Designing a minibinder for a bacterial HTH arsR-type domain-containing protein

Target sequence: MQARATGPTIDDVFHALGDPTRRAIVERLSQRPESMSDLAAPFDMSLAAVGQHVQVLERSGLVRTEKIGRTRTCEINPLGMALARQWLEARRRLWETRFDRLADFLGENEDGAD

Starting binder: DHEEERREERAERALEALAELFEEFLKEVEEGKNPFFKRVLLAEVRPIFRSRRPRIVRLLRRRFKDSEPFDEIREILEKISEIISRQ

Backbone model:
Amino acid sequence: MQARATGPTIDDVFHALGDPTRRAIVERLSQRPESMSDLAAPFDMSLAAVGQHVQVLERSGLVRTEKIGRTRTCEINPLGMALARQWLEARRRLWETRFDRLADFLGENEDGAD
Amino acid sequence: DHEEERREERAERALEALAELFEEFLKEVEEGKNPFFKRVLLAEVRPIFRSRRPRIVRLLRRRFKDSEPFDEIREILEKISEIISRQ
Repeated sequence: MQARATGPTIDDVFHALGDPTRRAIVERLSQRPESMSDLAAPFDMSLAAVGQHVQVLERSGLVRTEKIGRTRTCEINPLGMALARQWLEARRRLWETRFDRLADFLGENEDGAD
Repeated sequence: DHEEERREERAERALEALAELFEEFLKEVEEGKNPFFKRVLLAEVRPIFRSRRPRIVRLLRRRFKDSEPFDEIREILEKISEIISRQ
């Protein structure tokens, strides 16, 4: 049995963001931290239902929560955002390299002007 | 003769390189990710393809000029463009 890698993966991030409600939650939290109750209101959802979405986001590393008194505050987690940014940058570089290598190969096999 | 043989070998290698590129592209697009992942990937690749395509087409035209390998290569590039243009 393979040892499980610590921390979230890019697959966890894309799974979490596959749901439009969770994407909207992330968008709101990117503006400022919000309590669980404040998040629930705009989505017309129970606190329990919003909590389930936030739990998925927290497991993906996109959101973190902290209980302060009786309030649970949600905010963007830099770890998950960095994972997503690094993945996007790597995909960009990969395809740029692949297309550039093809173009270079096609030009390199020219024996001069003709 | 030897010159024609080298030309054919170069054409074969170019087609193989493009086919490998296309296979890698299809694999990445069609792997079992959700529709959101597919949208993000296509949005990422679309500008790269659009910026690189004119140079690739120009080099292909110069090298293979209206020959059968050029038509095959052009068709593959058109298929990639079609997939990228879908939402």

All structures and outcomes here are computed, not measured, with each effect inferred by comparing predicted interfaces.

1. What does F49N do in the binder's second helix, where F49 rests against the target's F99? Predicted affinity decreases sharply. The variant has no reliable bound structure, so its contacts are unknown, but a small polar amide is probably a poor substitute for a ring beside a hydrophobic residue. The starting design remains the current lead.

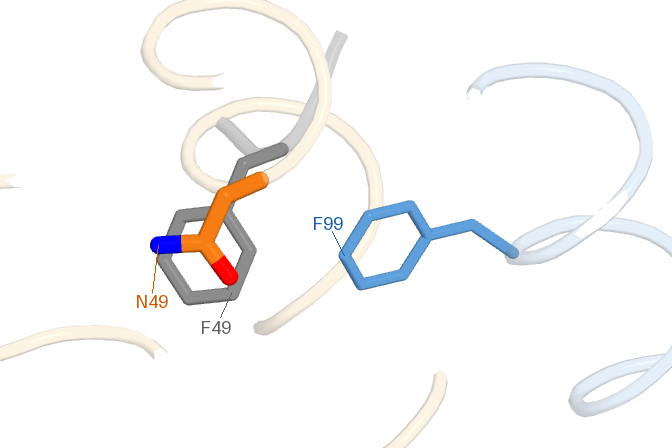
F49N beside target F99, with the old side chain in gray, the new one in orange and target residues in blue. Only one of the repeated predictions is pictured each time, with dashes for its possible hydrogen bonds; the description keeps to bonds found in a majority of the models.

2. How does R10H fare in the first helix, where R10 only grazes target N109? Predicted affinity is essentially unchanged, and the mutation is not kept. H10 makes no lasting contact, and binder R62 loses its salt bridge to target E110. Neither contact seems to matter much in this design.

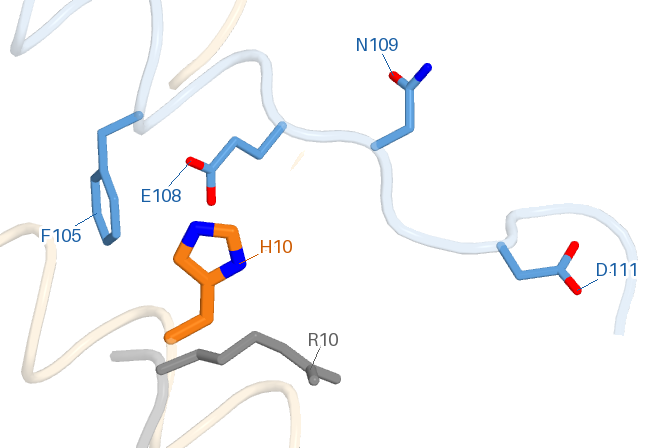
R10H with target F105, E108, N109 and D111.

3. What follows from F49D/R62Y, which replaces both the ring against target F99 and the arginine paired with target E110? The pair is computed to be strongly unfavorable and is dropped. Again, no dependable binding arrangement emerges. A charge at position 49 is the likelier culprit, given the result with asparagine, but the two effects cannot be separated.

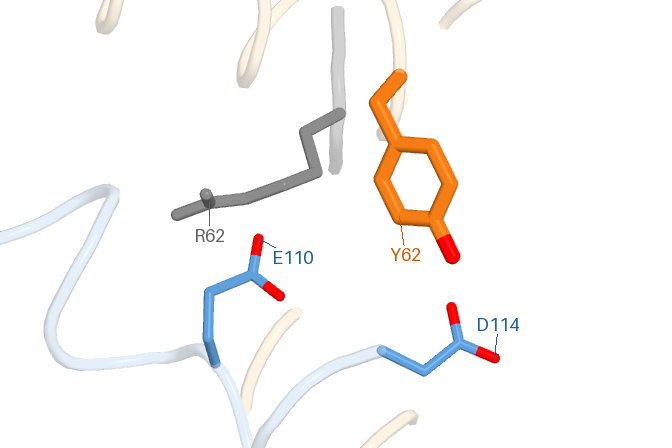
R62Y near target E110 and D114, with the variant overlaid on the earlier design's pose.

4. What happens with E44M, given that E44 lies against target R92 and forms a salt bridge with it? The mutation is computed to be about neutral, so the current lead stands. M44 lies along target R91 and R92, and this nonpolar contact with the arginine stems may offset the lost charge pair.

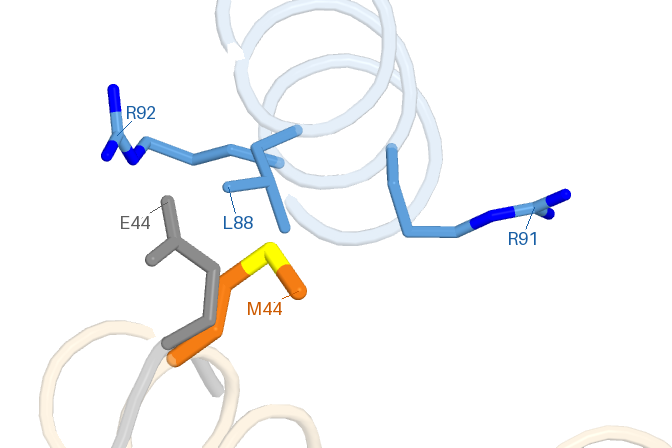
E44M with target L88, R91 and R92.

5. What is the effect of F25Y, which adds a hydroxyl to a ring that touches target W95? A large decrease in predicted affinity rules it out. Y25 still meets W95, while binder E44 loses its packing against target R92. The contacts do not explain so large an effect, though the hydroxyl may lack room or a polar partner.

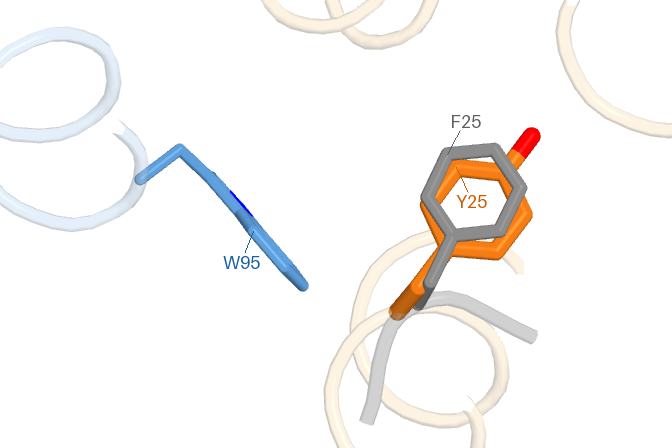
F25Y beside target W95.

6. How does F36L/L60W perform, when F36 covers target F14, L17 and R23, and binder L60 touches target L106? Together the mutations are computed to be unfavorable, and neither is kept. Binder L36 reaches only L17, while W60 stays on L106. Reduced coverage at position 36 is a plausible cause, although the tryptophan may contribute.

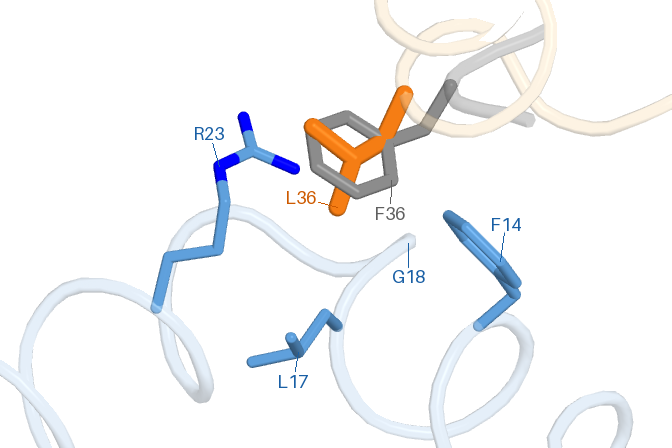
F36L with target F14, L17, G18 and R23.

7. What about F36A alone, removing the ring from that same patch of target F14, L17 and R23? Predicted affinity decreases, and the current lead is retained. Binder A36 merely brushes L17. Both smaller residues tried here leave F14 and R23 untouched, which suggests that the patch needs a broad side chain.

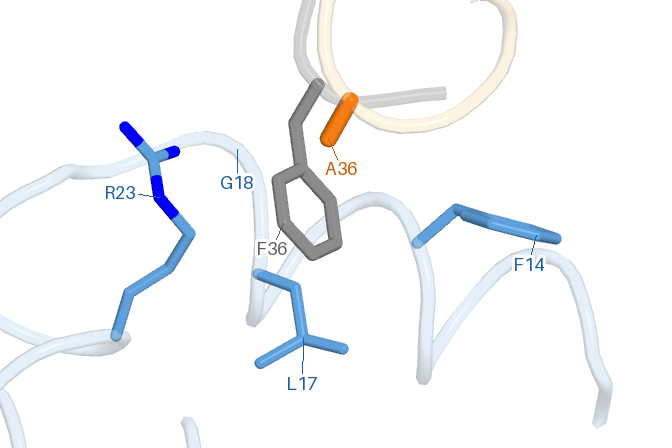
F36A with target F14, L17, G18 and R23.

8. What comes of F25L/E28A, where both original residues touch target W95, and E28 also hydrogen-bonds to it and pairs with target R91? Predicted affinity increases, making this variant the current lead. Binder L25 keeps the W95 contact, while A28 has no stable partner. Farther along the helix, binder R10 and A11 gain contact with target F105, and R10 pairs with target E108, although binder R13 leaves F105 and E24 leaves target R98. Smaller side chains may let the helix settle differently, but neither mutation can be credited alone.

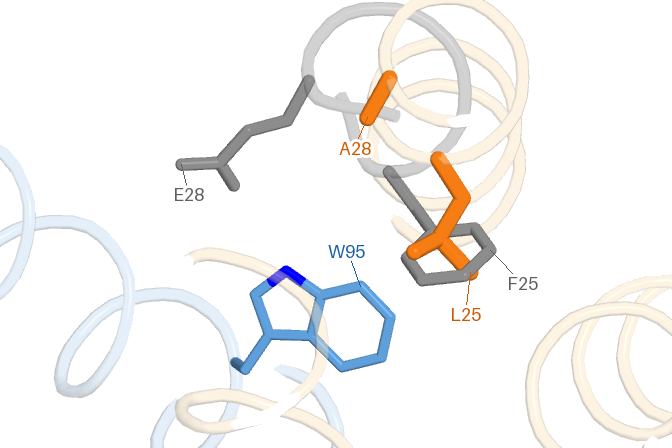
F25L/E28A near target W95, with the old binder overlaid on the new pose.

9. How does the interface respond to I56F, where isoleucine sits among target F99, L102 and A103? The mutation is computed to be highly unfavorable and is discarded. F56 touches the same residues, but binder A11 loses target F105 and binder A17 loses target R98. The larger ring may crowd the site and displace the first helix.

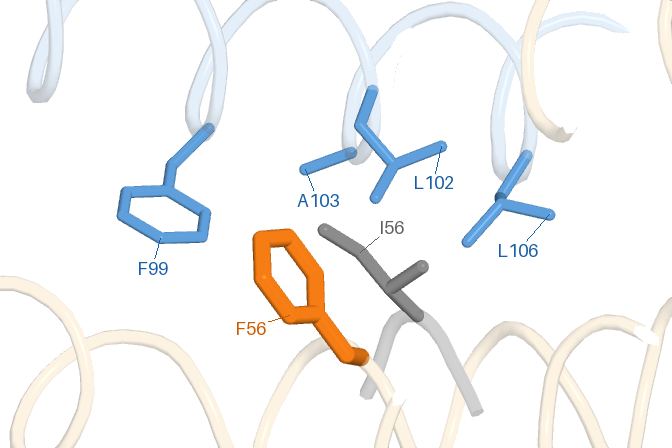
I56F with target F99, L102, A103 and L106.

10. What does I48V change, by trimming a side chain that contacts target R92, W95 and E96? This mutation is computed to be favorable and joins F25L/E28A in the current lead. V48 keeps W95 and E96 but no longer reaches R92. No new contact explains the gain, so valine may simply fit the space more comfortably.

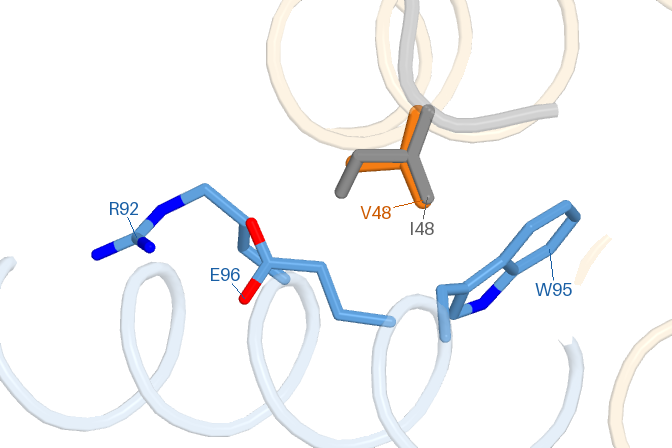
I48V with target R92, W95 and E96.

11. What results from L18F, at a leucine nestled against target F99 and L102? Predicted affinity decreases, so leucine stays. F18 keeps both partners, but binder R7 and F70 lose target F105, and binder F49 loses target W95. The extra bulk probably disturbs neighboring packing, despite new contacts made by binder R52 and R55.

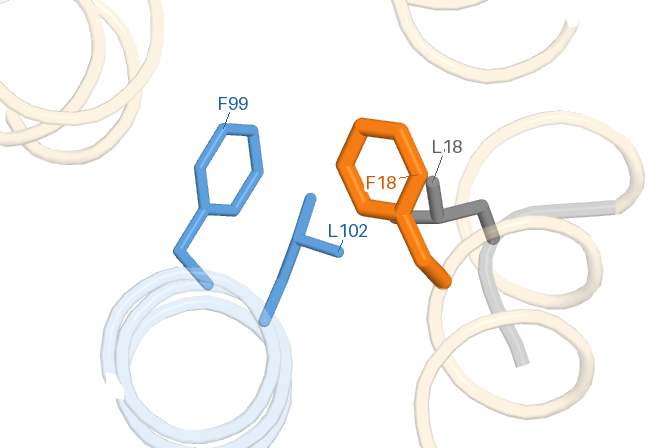
L18F with target F99 and L102.

12. How does E44M fare in the current lead, where E44 touches target L88 as well as packing and pairing with target R92? This time it is computed to be unfavorable, and glutamate is retained. M44 contacts target R91, R92 and W95, giving up L88 and the salt bridge, while binder L41 loses target W87 and R91. The swap was neutral earlier, so its cost appears to depend on the surrounding packing.

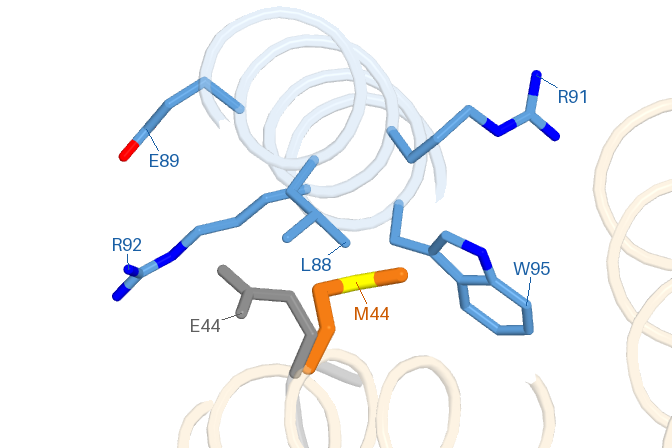
E44M with target L88, E89, R91, R92 and W95.

13. What does L41F do where leucine meets target W87 and R91? Predicted affinity holds roughly steady, and the mutation is not adopted. F41 keeps both contacts. Binder E24 gains a hydrogen bond to target W95, while binder V40 and F49 lose target F14 and W95, respectively. The site seems to accommodate a ring without benefiting from it.

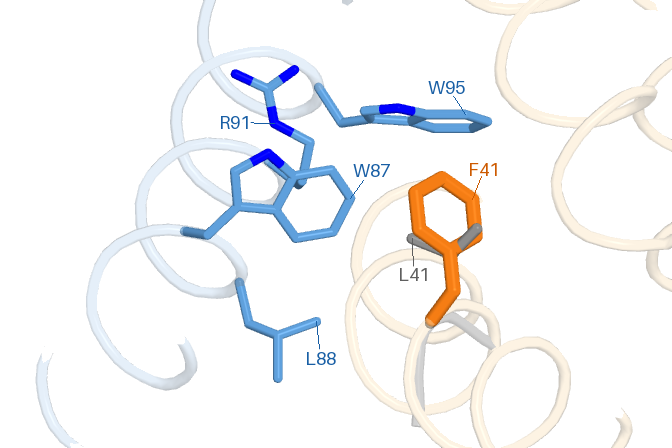
L41F with target W87, L88, R91 and W95.

14. What is the result of A17I, where alanine lies against target R98 and hydrogen-bonds to it through the backbone? The mutation is computed to be unfavorable and is set aside. I17 touches target R98, R101, L102 and F105, but the hydrogen bond disappears, and binder R7 and A11 lose F105. A bulkier residue may hold the first helix away from its best position.

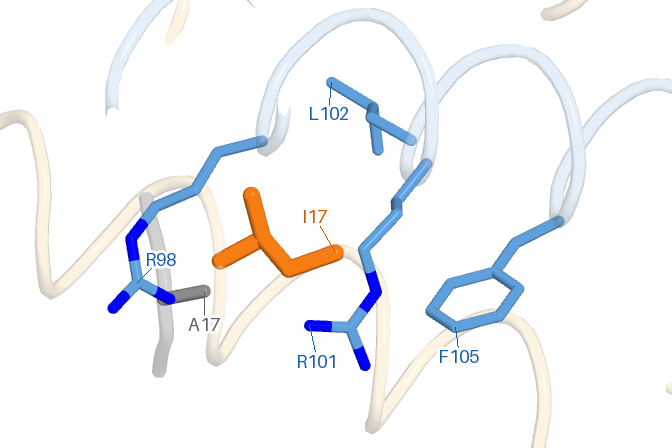
A17I with target R98, R101, L102 and F105.

15. What happens when V48A further shortens the side chain against target W95 and E96? Predicted affinity decreases steeply, leaving valine in place. A48 touches both residues and also target F99, while binder R7 and R10 lose target F105 and R10 loses target E108. Alanine may underfill the site and let the binder shift. With isoleucine also behind valine, the preferred size looks narrow.

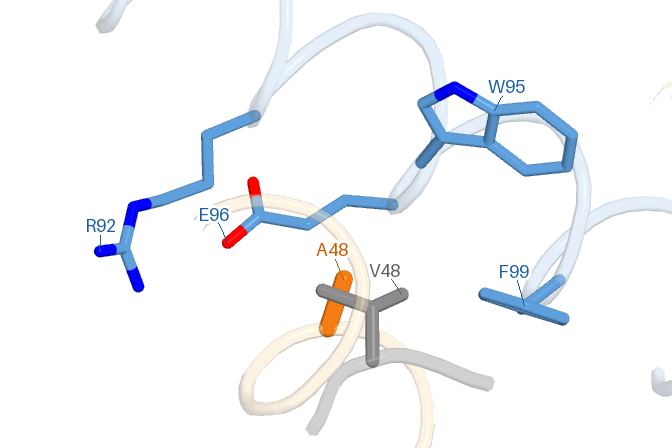
V48A with target R92, W95, E96 and F99.

16. How does L21I compare, changing only the branching of a residue that contacts target L94, W95, R98 and F99? It is computed to be very unfavorable, so the current lead is unchanged. I21 no longer reaches L94, binder R7 and A11 lose target F105, and binder R10 loses target E108. Branching next to the backbone probably fits this site poorly and shifts the helix.

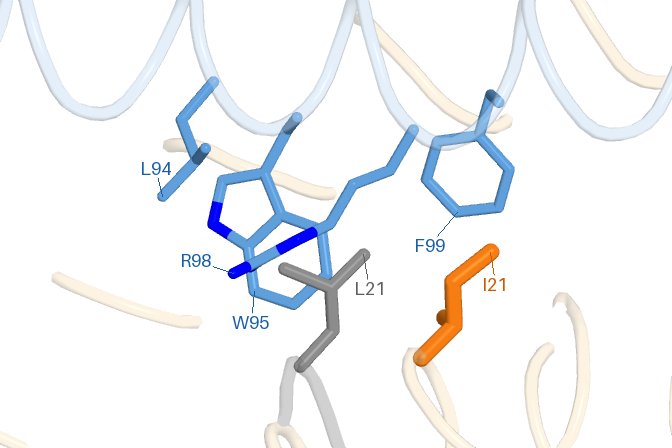
L21I with target L94, W95, R98 and F99.

17. What does A17Y do in place of the alanine that touches and hydrogen-bonds to target R98? Predicted affinity decreases greatly, and alanine stays. Y17 hydrogen-bonds to the backbone of R98 and contacts target R98, R101, L102 and F105, yet binder R7 and R10 lose F105 and the R10 salt bridge breaks. As with isoleucine, added local contact seems to come at the expense of the whole helix's fit.

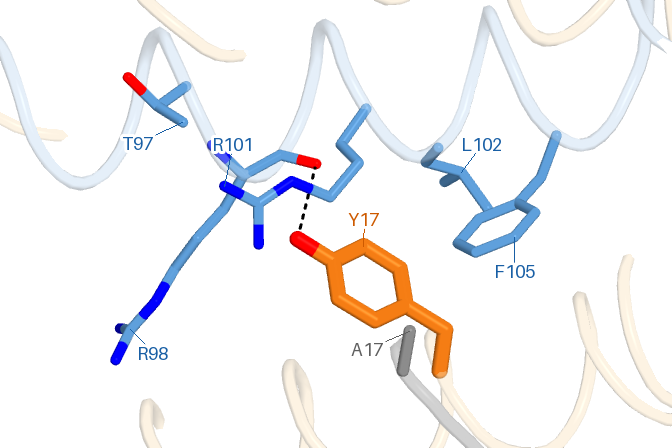
A17Y with target T97, R98, R101, L102 and F105, with the old binder overlaid on the new pose.

The best design overall carries F25L/E28A/I48V. It has a confidently modelled interface and much higher predicted affinity than the starting binder.

Final binder: DHEEERREERAERALEALAELFEELLKAVEEGKNPFFKRVLLAEVRPVFRSRRPRIVRLLRRRFKDSEPFDEIREILEKISEIISRQ

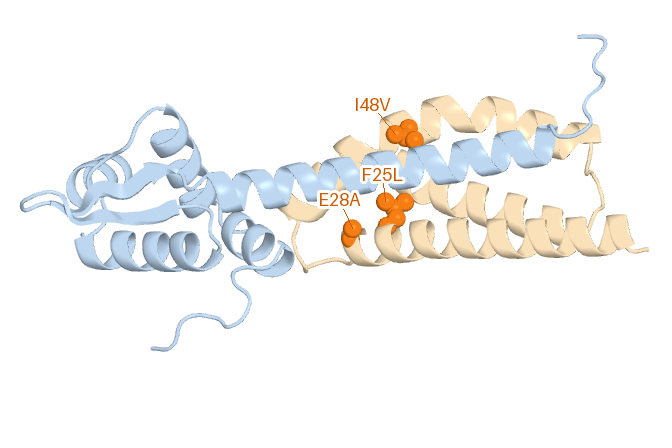
The final complex, with the target in pale blue, the binder in pale orange and the side chains that differ from the start as orange spheres.

The predictions favor a closely fitted hydrophobic surface against the target helix bearing W95, F99, L102, F105 and L106. On the binder, they favor leucine at 18 and 21, valine at 48, phenylalanine at 49 and isoleucine at 56. Leucine at 25 and alanine at 28 are supported as a pair, and alanine at 17 suits the close approach to target R98. Binder F36 supplies a broad ring for the separate patch around target F14, E44 is best kept for its pairing with target R92, and position 41 accepts leucine or phenylalanine.

The predictions argue against polar residues at binder position 49, tyrosine at 25, added bulk at 17, 18 or 56, isoleucine at 21, and alanine at 36 or 48. Many unfavorable variants also lose contacts between the start of the first helix and target F105, so the fit of the whole helix appears to matter more than extra contacts at any one position.